Student: The target is a cytoplasmic protein from Bacillota, possibly just one domain of it, and the binder is a nanobody. Here are the two sequences.
Target: MKIRDLLPIGSIVRLKDGEKRLMINGIMQSDASGDGKEYNYLGILYPEGHIGDQFQYLFNHEDIKEIVFRGYEDIERTEFLDKLTKLYEQ
Starting binder: QVQLVESGGGLVQAGGSLRLSCAASGSISSIYKMGWYRQAPGKQRDFLAVIYIDGSTNYADSVKGRFTISRDNAKNTAYLQMNSLKVEDTAVYYCAAILEKYRLSRYWGQGTQVTVSS

Predicted structure:
């Protein structure tokens, strides 16, 4: 999965193992206190939002079964993704 | 909610073995994965081993070949068999559990002390 192809934050998705909607709140996040793996997305519950650290979810693009809403995109986001891509290529 | 209780810690001579247990209790339908961590004084908590509900496992390089994680899903219990113990294995050992796939947060036990003497 190329970084430039990731869903924007604010996107609302459903995962293959459930019907609860999640809103993407972060990208390229690691489980530092667990297995150390890096994931494409950090999500929170929709519509509840951030209601506690125990309601945060890590997943990859291939875990998504439905994109309910694609979040906001602009040039500032594009520039950020370009910077992030260069960091991962180093 | 869910409580994790570790047991099996204690004092052991270098080269010896210990088996740790982690029993989960409370409102549990299933546990997606269980893991073992340790923290020595003045150091950060280190990952050791994880076992998933399907039985697959992963180990930190520092313990591969010496430690074995297992679980009994009917008892909601994970085990850590520790062989060929070294003084540097001295730490508080913590169990953790994630109940649902994808969930970031863990339930943690209170820890059990393992002390390896030379």
């Amino acid at each position: 999965m190329k970084i430039r192809d990731l869903l924007p934050i604010g996107s609302i998705v459903r995962l293959k193992d459930g019907e609860k909607r999640l809103m993407i709140n972060g990208i390229m996040q690691s489980d530092a206190s667990g297995d150390g793996k890096e994931y494409n997305y950090l999500g929170i519950l929709y519509p509840e939002g951030h209601i506690g650290d125990q309601f945060q979810y890590l997943f990859n693009h291939e875990d998504i079964k439905e994109i309910v809403f694609r979040g906001y995109e602009d040039i500032e986001r594009t520039e950020f993704l370009d910077k992030l891509t260069k960091l991962y290529e180093q | 909610q869910v409580q994790l209780v570790e047991s099996g810690g204690g004092l052991v001579q270098a080269g010896g073995s210990l088996r740790l247990s982690c029993a989960a209790s409370g409102s549990i339908s299933s546990i997606y994965k269980m893991g073992w961590y340790r923290q020595a004084p003045g150091k950060q908590r280190d990952f050791l081993a994880v076992i998933y509900i399907d039985g697959s496992t992963n180990y930190a390089d520092s313990v591969k070949g010496r430690f074995t994680i297992s679980r009994d899903n009917a008892k909601n219990t994970a085990y850590l068999q520790m062989n060929s113990l070294k003084v540097e294995d001295t730490a508080v050992y913590y169990c953790a559990a994630i109940l649902e796939k994808y969930r970031l947060s863990r339930y943690w036990g209170q820890g059990t002390q393992v002390t390896v003497s030379s």
What does the target's site look like, and how far can I trust what follows?

Tutor: The site combines a strand surface, with L42, Q56, Y57 and L58, and loops running through Q29 to D35, K37, Y39, D53 and Q54. It is part greasy, part polar, with acids at D31, D35 and D53. Structures and binding outcomes alike are computer predictions, and nobody has measured them. Residues are numbered sequentially along each chain. The starting binder has no confidently predicted pose, so its contacts can't be read.

Student: The first step is Y102D, in CDR3, the binder's third loop. It swaps a large aromatic for a small acid, and Y102's contacts are unknown. Is the Y102D variant predicted to strengthen or weaken binding to the target?

Tutor: Predicted to weaken it. The starting binder remains the running best. D102 has no reliable pose either, so contacts can't explain the drop.

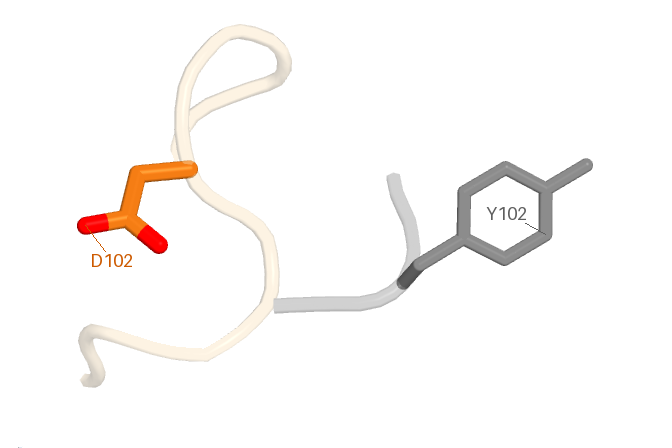
Y102D, with the old binder laid onto the new pose, the old side chain gray and the new one orange; no target residue (blue) is close enough to be drawn. Here and below, any dashes link polar atoms that lie close in one sampled model; only those that persist from model to model count as bonds in the text.

Student: Next is R106N, also in CDR3, trading a long positive side chain for a short neutral one. R106's partners are unknown too. Should I expect R106N to leave binding to the target intact, or change it?

Tutor: Change it, for the worse, by prediction. The starting binder stays in place. Lost positive charge could matter near an acidic site, but without a dependable pose that is only a guess.

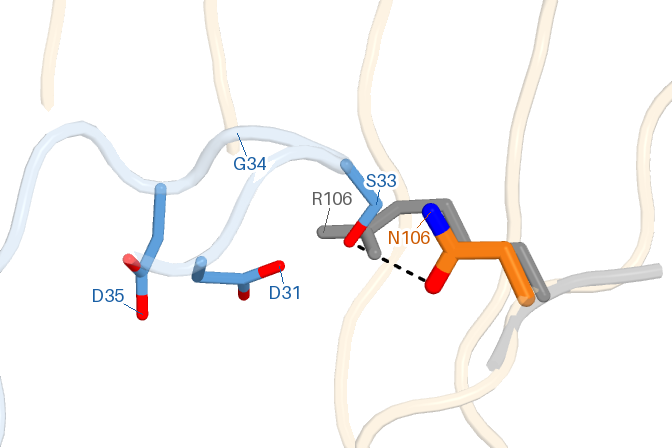
R106N, shown with target residues D31, S33, G34 and D35.

Student: Then Y52D, in CDR2, the second loop, where an aromatic becomes an acid. Again there are no readable contacts beforehand. I was wondering whether you might tell me if the Y52D change makes this binder a weaker binder of the target.

Tutor: Not weaker, just equivalent, as far as the prediction goes. The mutation isn't carried forward. D52 has no trustworthy pose, so I can't say why the swap is tolerated.

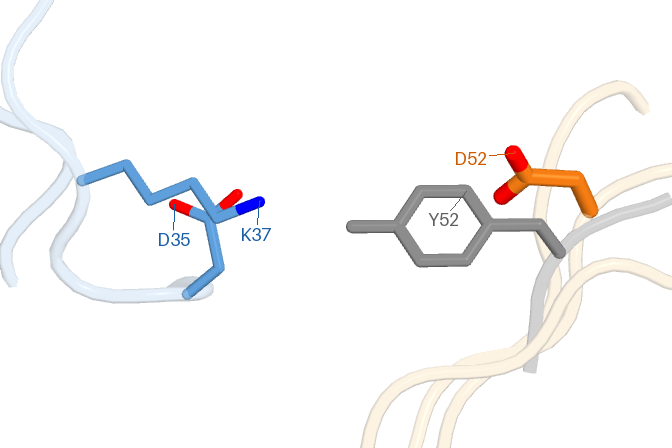
Y52D, shown with target residues D35 and K37.

Student: S105P is back in CDR3, replacing a small polar residue with a rigid one. What S105 touches isn't known at this point. Is the S105P variant predicted to strengthen or weaken binding to the target?

Tutor: Predicted to weaken it, so the running best is unchanged. Proline restricts the backbone and may disturb the loop, though no clear pose exists to confirm that.

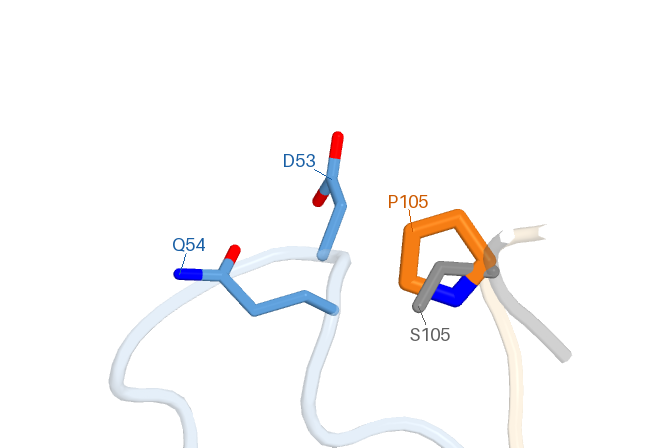
S105P, shown with target residues D53 and Q54.

Student: E100D keeps the negative charge in CDR3 but shortens the side chain. E100's contacts can't be read. Should I expect E100D to leave binding to the target intact, or change it?

Tutor: Change it, for the worse, according to the prediction. E100 stays. With D100 unplaced as well, the contacts offer no explanation.

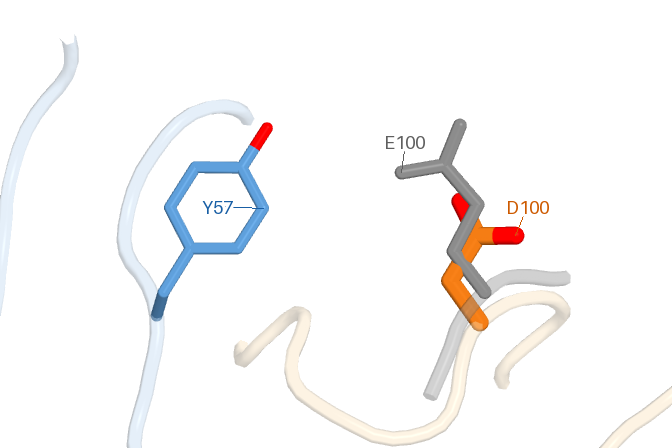
E100D, shown with target residue Y57.

Student: At the same position, E100N removes the charge and is also shorter than glutamate. The starting contacts are still unknown. I was wondering whether you might tell me if the E100N change makes this binder a weaker binder of the target.

Tutor: Yes, a weaker binder, the prediction says, and E100 is kept again. Both replacements are shorter, so length may matter here, but no confident pose backs that up.

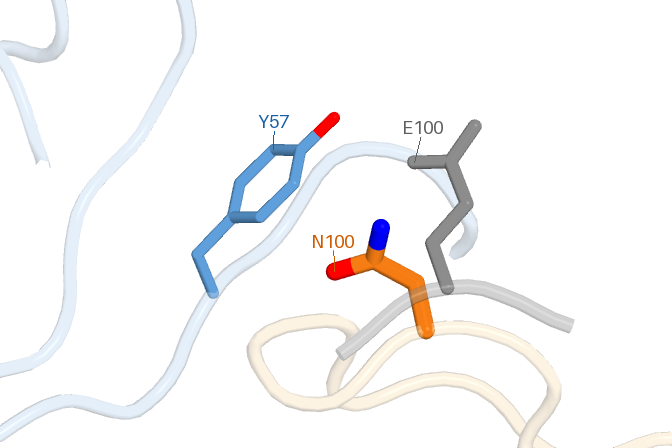
E100N, shown with target residue Y57.

Student: L104R puts a long, positive side chain in CDR3 where a greasy one sat. L104 has no readable contacts. Is the L104R variant predicted to strengthen or weaken binding to the target?

Tutor: Predicted to strengthen it, and it becomes the running best. Contacts can now be read. The side chain of R104 hydrogen-bonds to Q56 and to the backbone of S30 and packs against L42, Q56 and L58, while its backbone pairs with that of Q56. Arginine probably suits this spot because it is both long and polar, so it can lie on greasy neighbours and still hydrogen-bond.

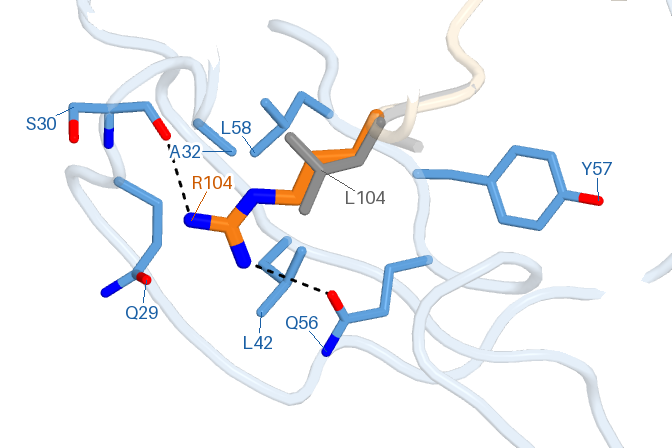
L104R, shown with target residues Q29, S30, A32, L42, Q56, Y57 and L58.

Student: On that background, R106 forms a salt bridge with the target's D31. R106A removes both charge and bulk. Should I expect R106A to leave binding to the target intact, or change it?

Tutor: Change it, for the better, in the prediction, and A106 is carried forward. A106 packs against A32 and S33. The binder's K33 now makes a salt bridge with D31, and Y37 hydrogen-bonds to S33, through both its side chain and its backbone. R104 loses its side-chain bond to Q56. A likely reading is that a small residue lets the loop sit close while K33 takes over the charge pairing.

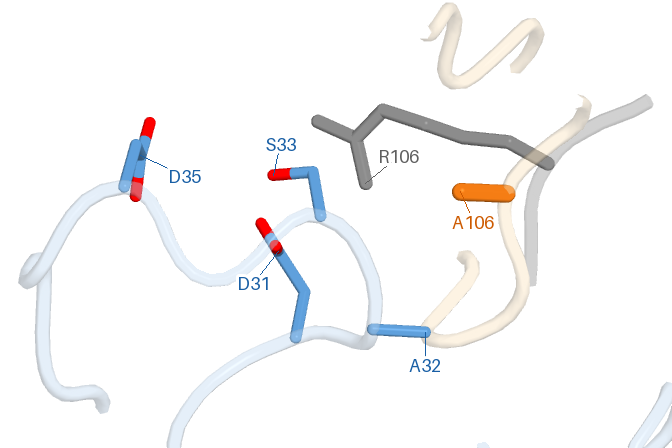
R106A, shown with target residues D31, A32, S33 and D35.

Student: Y102 can now be placed. It packs against L15, D17, Y57, F59 and D63, hydrogen-bonds to D17, and pairs backbone to backbone with L58. Y102F removes only the hydroxyl. I was wondering whether you might tell me if the Y102F change makes this binder a weaker binder of the target.

Tutor: Not weaker, just equivalent, by prediction; Y102 stays in the running best. F102 keeps the packing and the backbone pairing and loses only the bond to D17, which suggests that bond adds little.

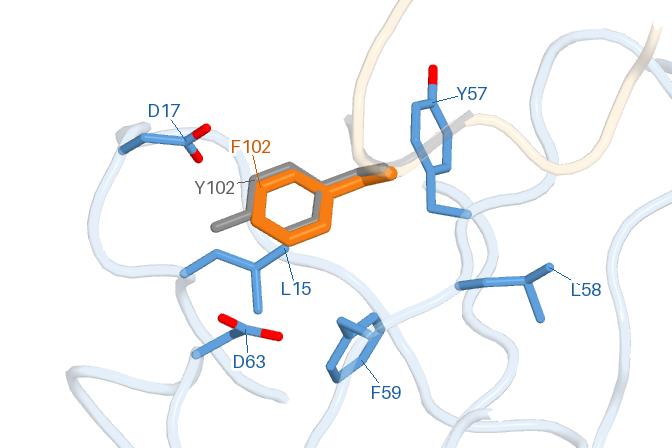
Y102F, shown with target residues L15, D17, Y57, L58, F59 and D63.

Student: A106V makes the side chain that packs on A32 and S33 somewhat larger. Is the A106V variant predicted to strengthen or weaken binding to the target?

Tutor: Predicted to weaken it, so A106 remains. V106 still packs on the same two residues, so the contacts don't account for the loss. The added bulk may fit less comfortably.

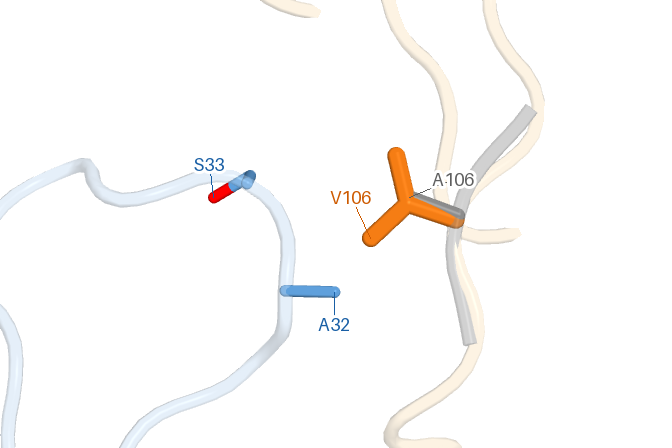
A106V, shown with target residues A32 and S33.

Student: K33 is in CDR1, the first loop, and forms salt bridges with D31 and D35. K33L swaps its charge for a greasy side chain. Should I expect K33L to leave binding to the target intact, or change it?

Tutor: Change it, much for the worse, the prediction says. K33 stays. L33 makes no steady contact with the target, Y37 loses its bond to the S33 side chain, and A106 no longer packs on A32 or S33. Leucine has no charge to offer the two acids, which probably explains much of the fall.

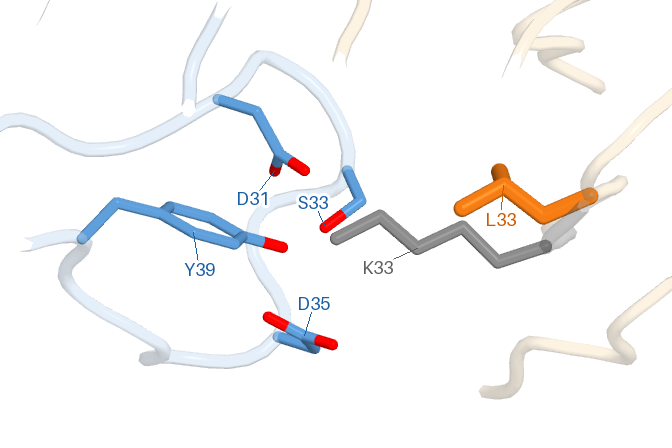
K33L, shown with target residues D31, S33, D35 and Y39.

Student: S105 only brushes A32, D53 and Q54. S105G strips away its side chain. I was wondering whether you might tell me if the S105G change makes this binder a weaker binder of the target.

Tutor: Yes, a weaker binder by prediction, and S105 is kept. G105 gains a backbone hydrogen bond to D31, and E100 gains one to Y57. But K33 loses both its salt bridges, and Y37 its bond to the backbone of S33. Those losses plausibly outweigh the gains.

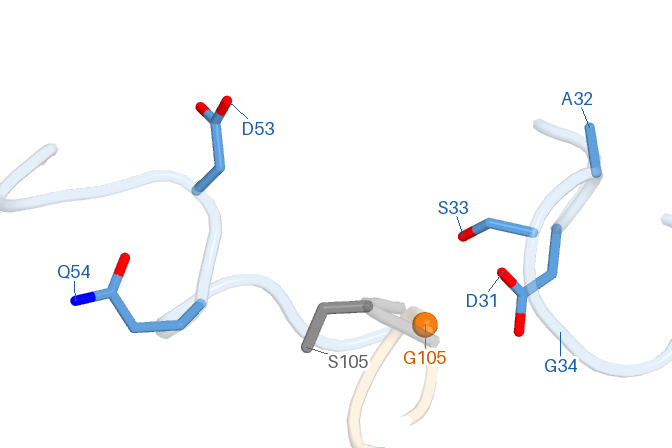
S105G, shown with target residues D31, A32, S33, G34, D53 and Q54.

Student: A96, at the start of CDR3, lies just within reach of S33. A96L enlarges it. Is the A96L variant predicted to strengthen or weaken binding to the target?

Tutor: Predicted to weaken it; A96 stays. L96 does pack on S33, K33 bonds to S33, Y52 bonds to D35, and R103 packs on Q54. In exchange, A106 loses its packing on A32 and S33, and Y37 its bond to the S33 side chain. The larger residue may be crowding its neighbours.

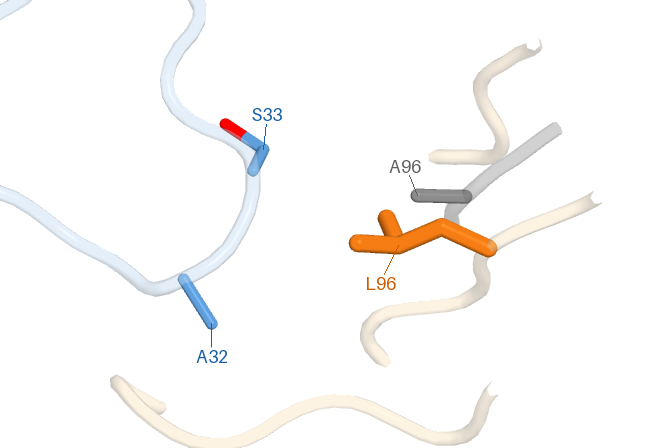
A96L, shown with target residues A32 and S33.

Student: Y102N returns to the tyrosine that packs on L15, D17, Y57, F59 and D63, replacing it with a small polar residue. Should I expect Y102N to leave binding to the target intact, or change it?

Tutor: Change it, for the better, by prediction, and N102 joins the running best. Only the backbone pairing with L58 remains; the packing and the bond to D17 are gone. The contacts don't explain a gain here.

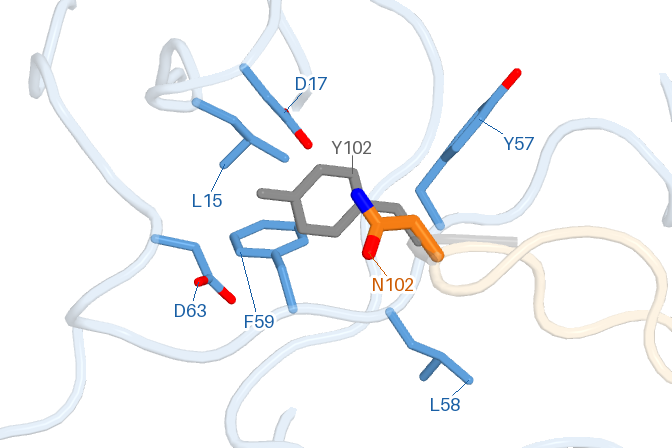
Y102N, shown with target residues L15, D17, Y57, L58, F59 and D63.

Student: N102V then replaces that asparagine, which holds L58 through its backbone, with a greasy residue. I was wondering whether you might tell me if the N102V change makes this binder a weaker binder of the target.

Tutor: Yes, a much weaker binder in the prediction, so N102 stays. V102 keeps the backbone pairing and even packs on Y57, so the contacts give no reason for so large a drop.

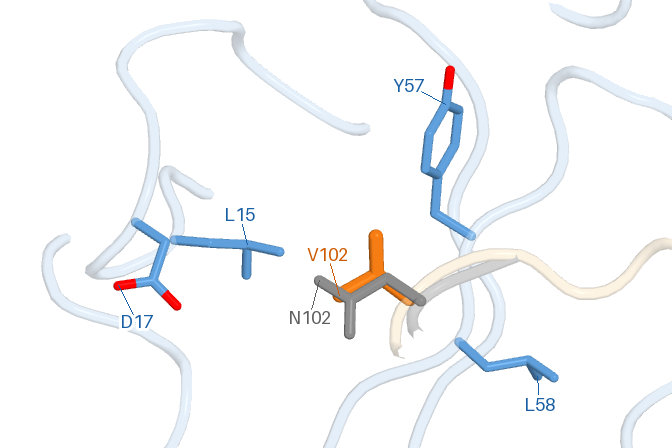
N102V, shown with target residues L15, D17, Y57 and L58.

Student: A106H puts a bulky ring where alanine packs on A32 and S33. Is the A106H variant predicted to strengthen or weaken binding to the target?

Tutor: Predicted to weaken it, by a wide margin, and A106 is retained. The confident pose is lost altogether. Histidine's size is the likely problem, given how closely alanine sits there.

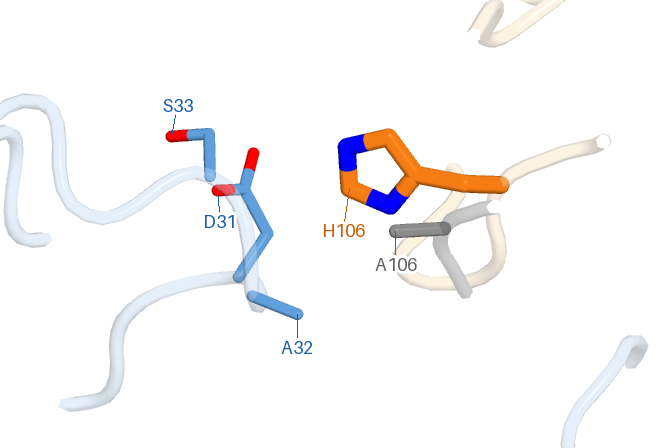
A106H, shown with target residues D31, A32 and S33.

Student: K101 makes no steady contact with the target. K101G removes its long, charged side chain. Should I expect K101G to leave binding to the target intact, or change it?

Tutor: Change it, for the better, by prediction, and G101 is carried forward. G101 itself just grazes Y57 and L58. Nearby, N102 packs on Y39 and its side chain bonds to the backbone of L58, while K33 bonds to Y39. R104 gives up its bond to the backbone of S30 and its packing on D31. Removing the bulky lysine may let N102 settle closer.

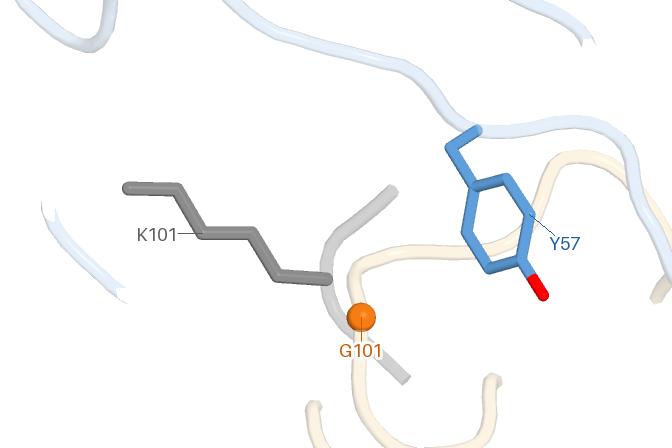
K101G, with the old binder laid onto the new pose, shown with target residue Y57.

Student: So which design is the overall best?

Tutor: The one that step produces, carrying L104R/R106A/Y102N/K101G. It is predicted to bind far better than the start, through a confidently modelled interface.
Final binder: QVQLVESGGGLVQAGGSLRLSCAASGSISSIYKMGWYRQAPGKQRDFLAVIYIDGSTNYADSVKGRFTISRDNAKNTAYLQMNSLKVEDTAVYYCAAILEGNRRSAYWGQGTQVTVSS

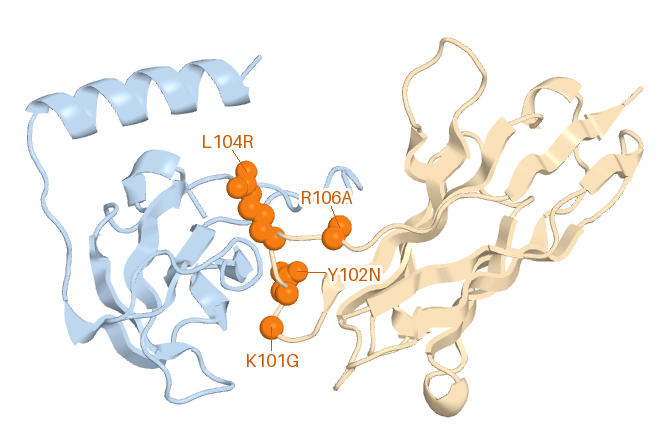
The whole final complex, with the target pale blue, the binder pale orange, and the side chains that differ from the start as orange spheres.

Student: What does this target want from a binder, then?

Tutor: The predictions favor a positive side chain at 33, facing D31 and D35; a greasy leucine there costs a great deal. They favor a long arginine at 104, lying over L42, Q56 and L58 while its backbone pairs with A32 and Q56. At 106 they favor a small alanine against A32 and S33, since valine, histidine and the original arginine all fare worse. Asparagine in place of that arginine also did poorly, but only in the starting binder, where no pose was clear.

Student: And the rest of the third loop?

Tutor: Keep serine at 105, where its side chain finally bonds to the backbone of D53; proline and glycine both lose out. Keep 96 small. At 102, asparagine is favored over tyrosine, phenylalanine and valine, though why is unclear, and aspartate did poorly in the starting binder. Glycine at 101 helps in the one comparison made. E100 is best left alone, though its role is uncertain. Y37 supports all this by bonding to S33. Above all, avoid bulk near A32 and S33, and avoid losing the positive charge that faces the acids.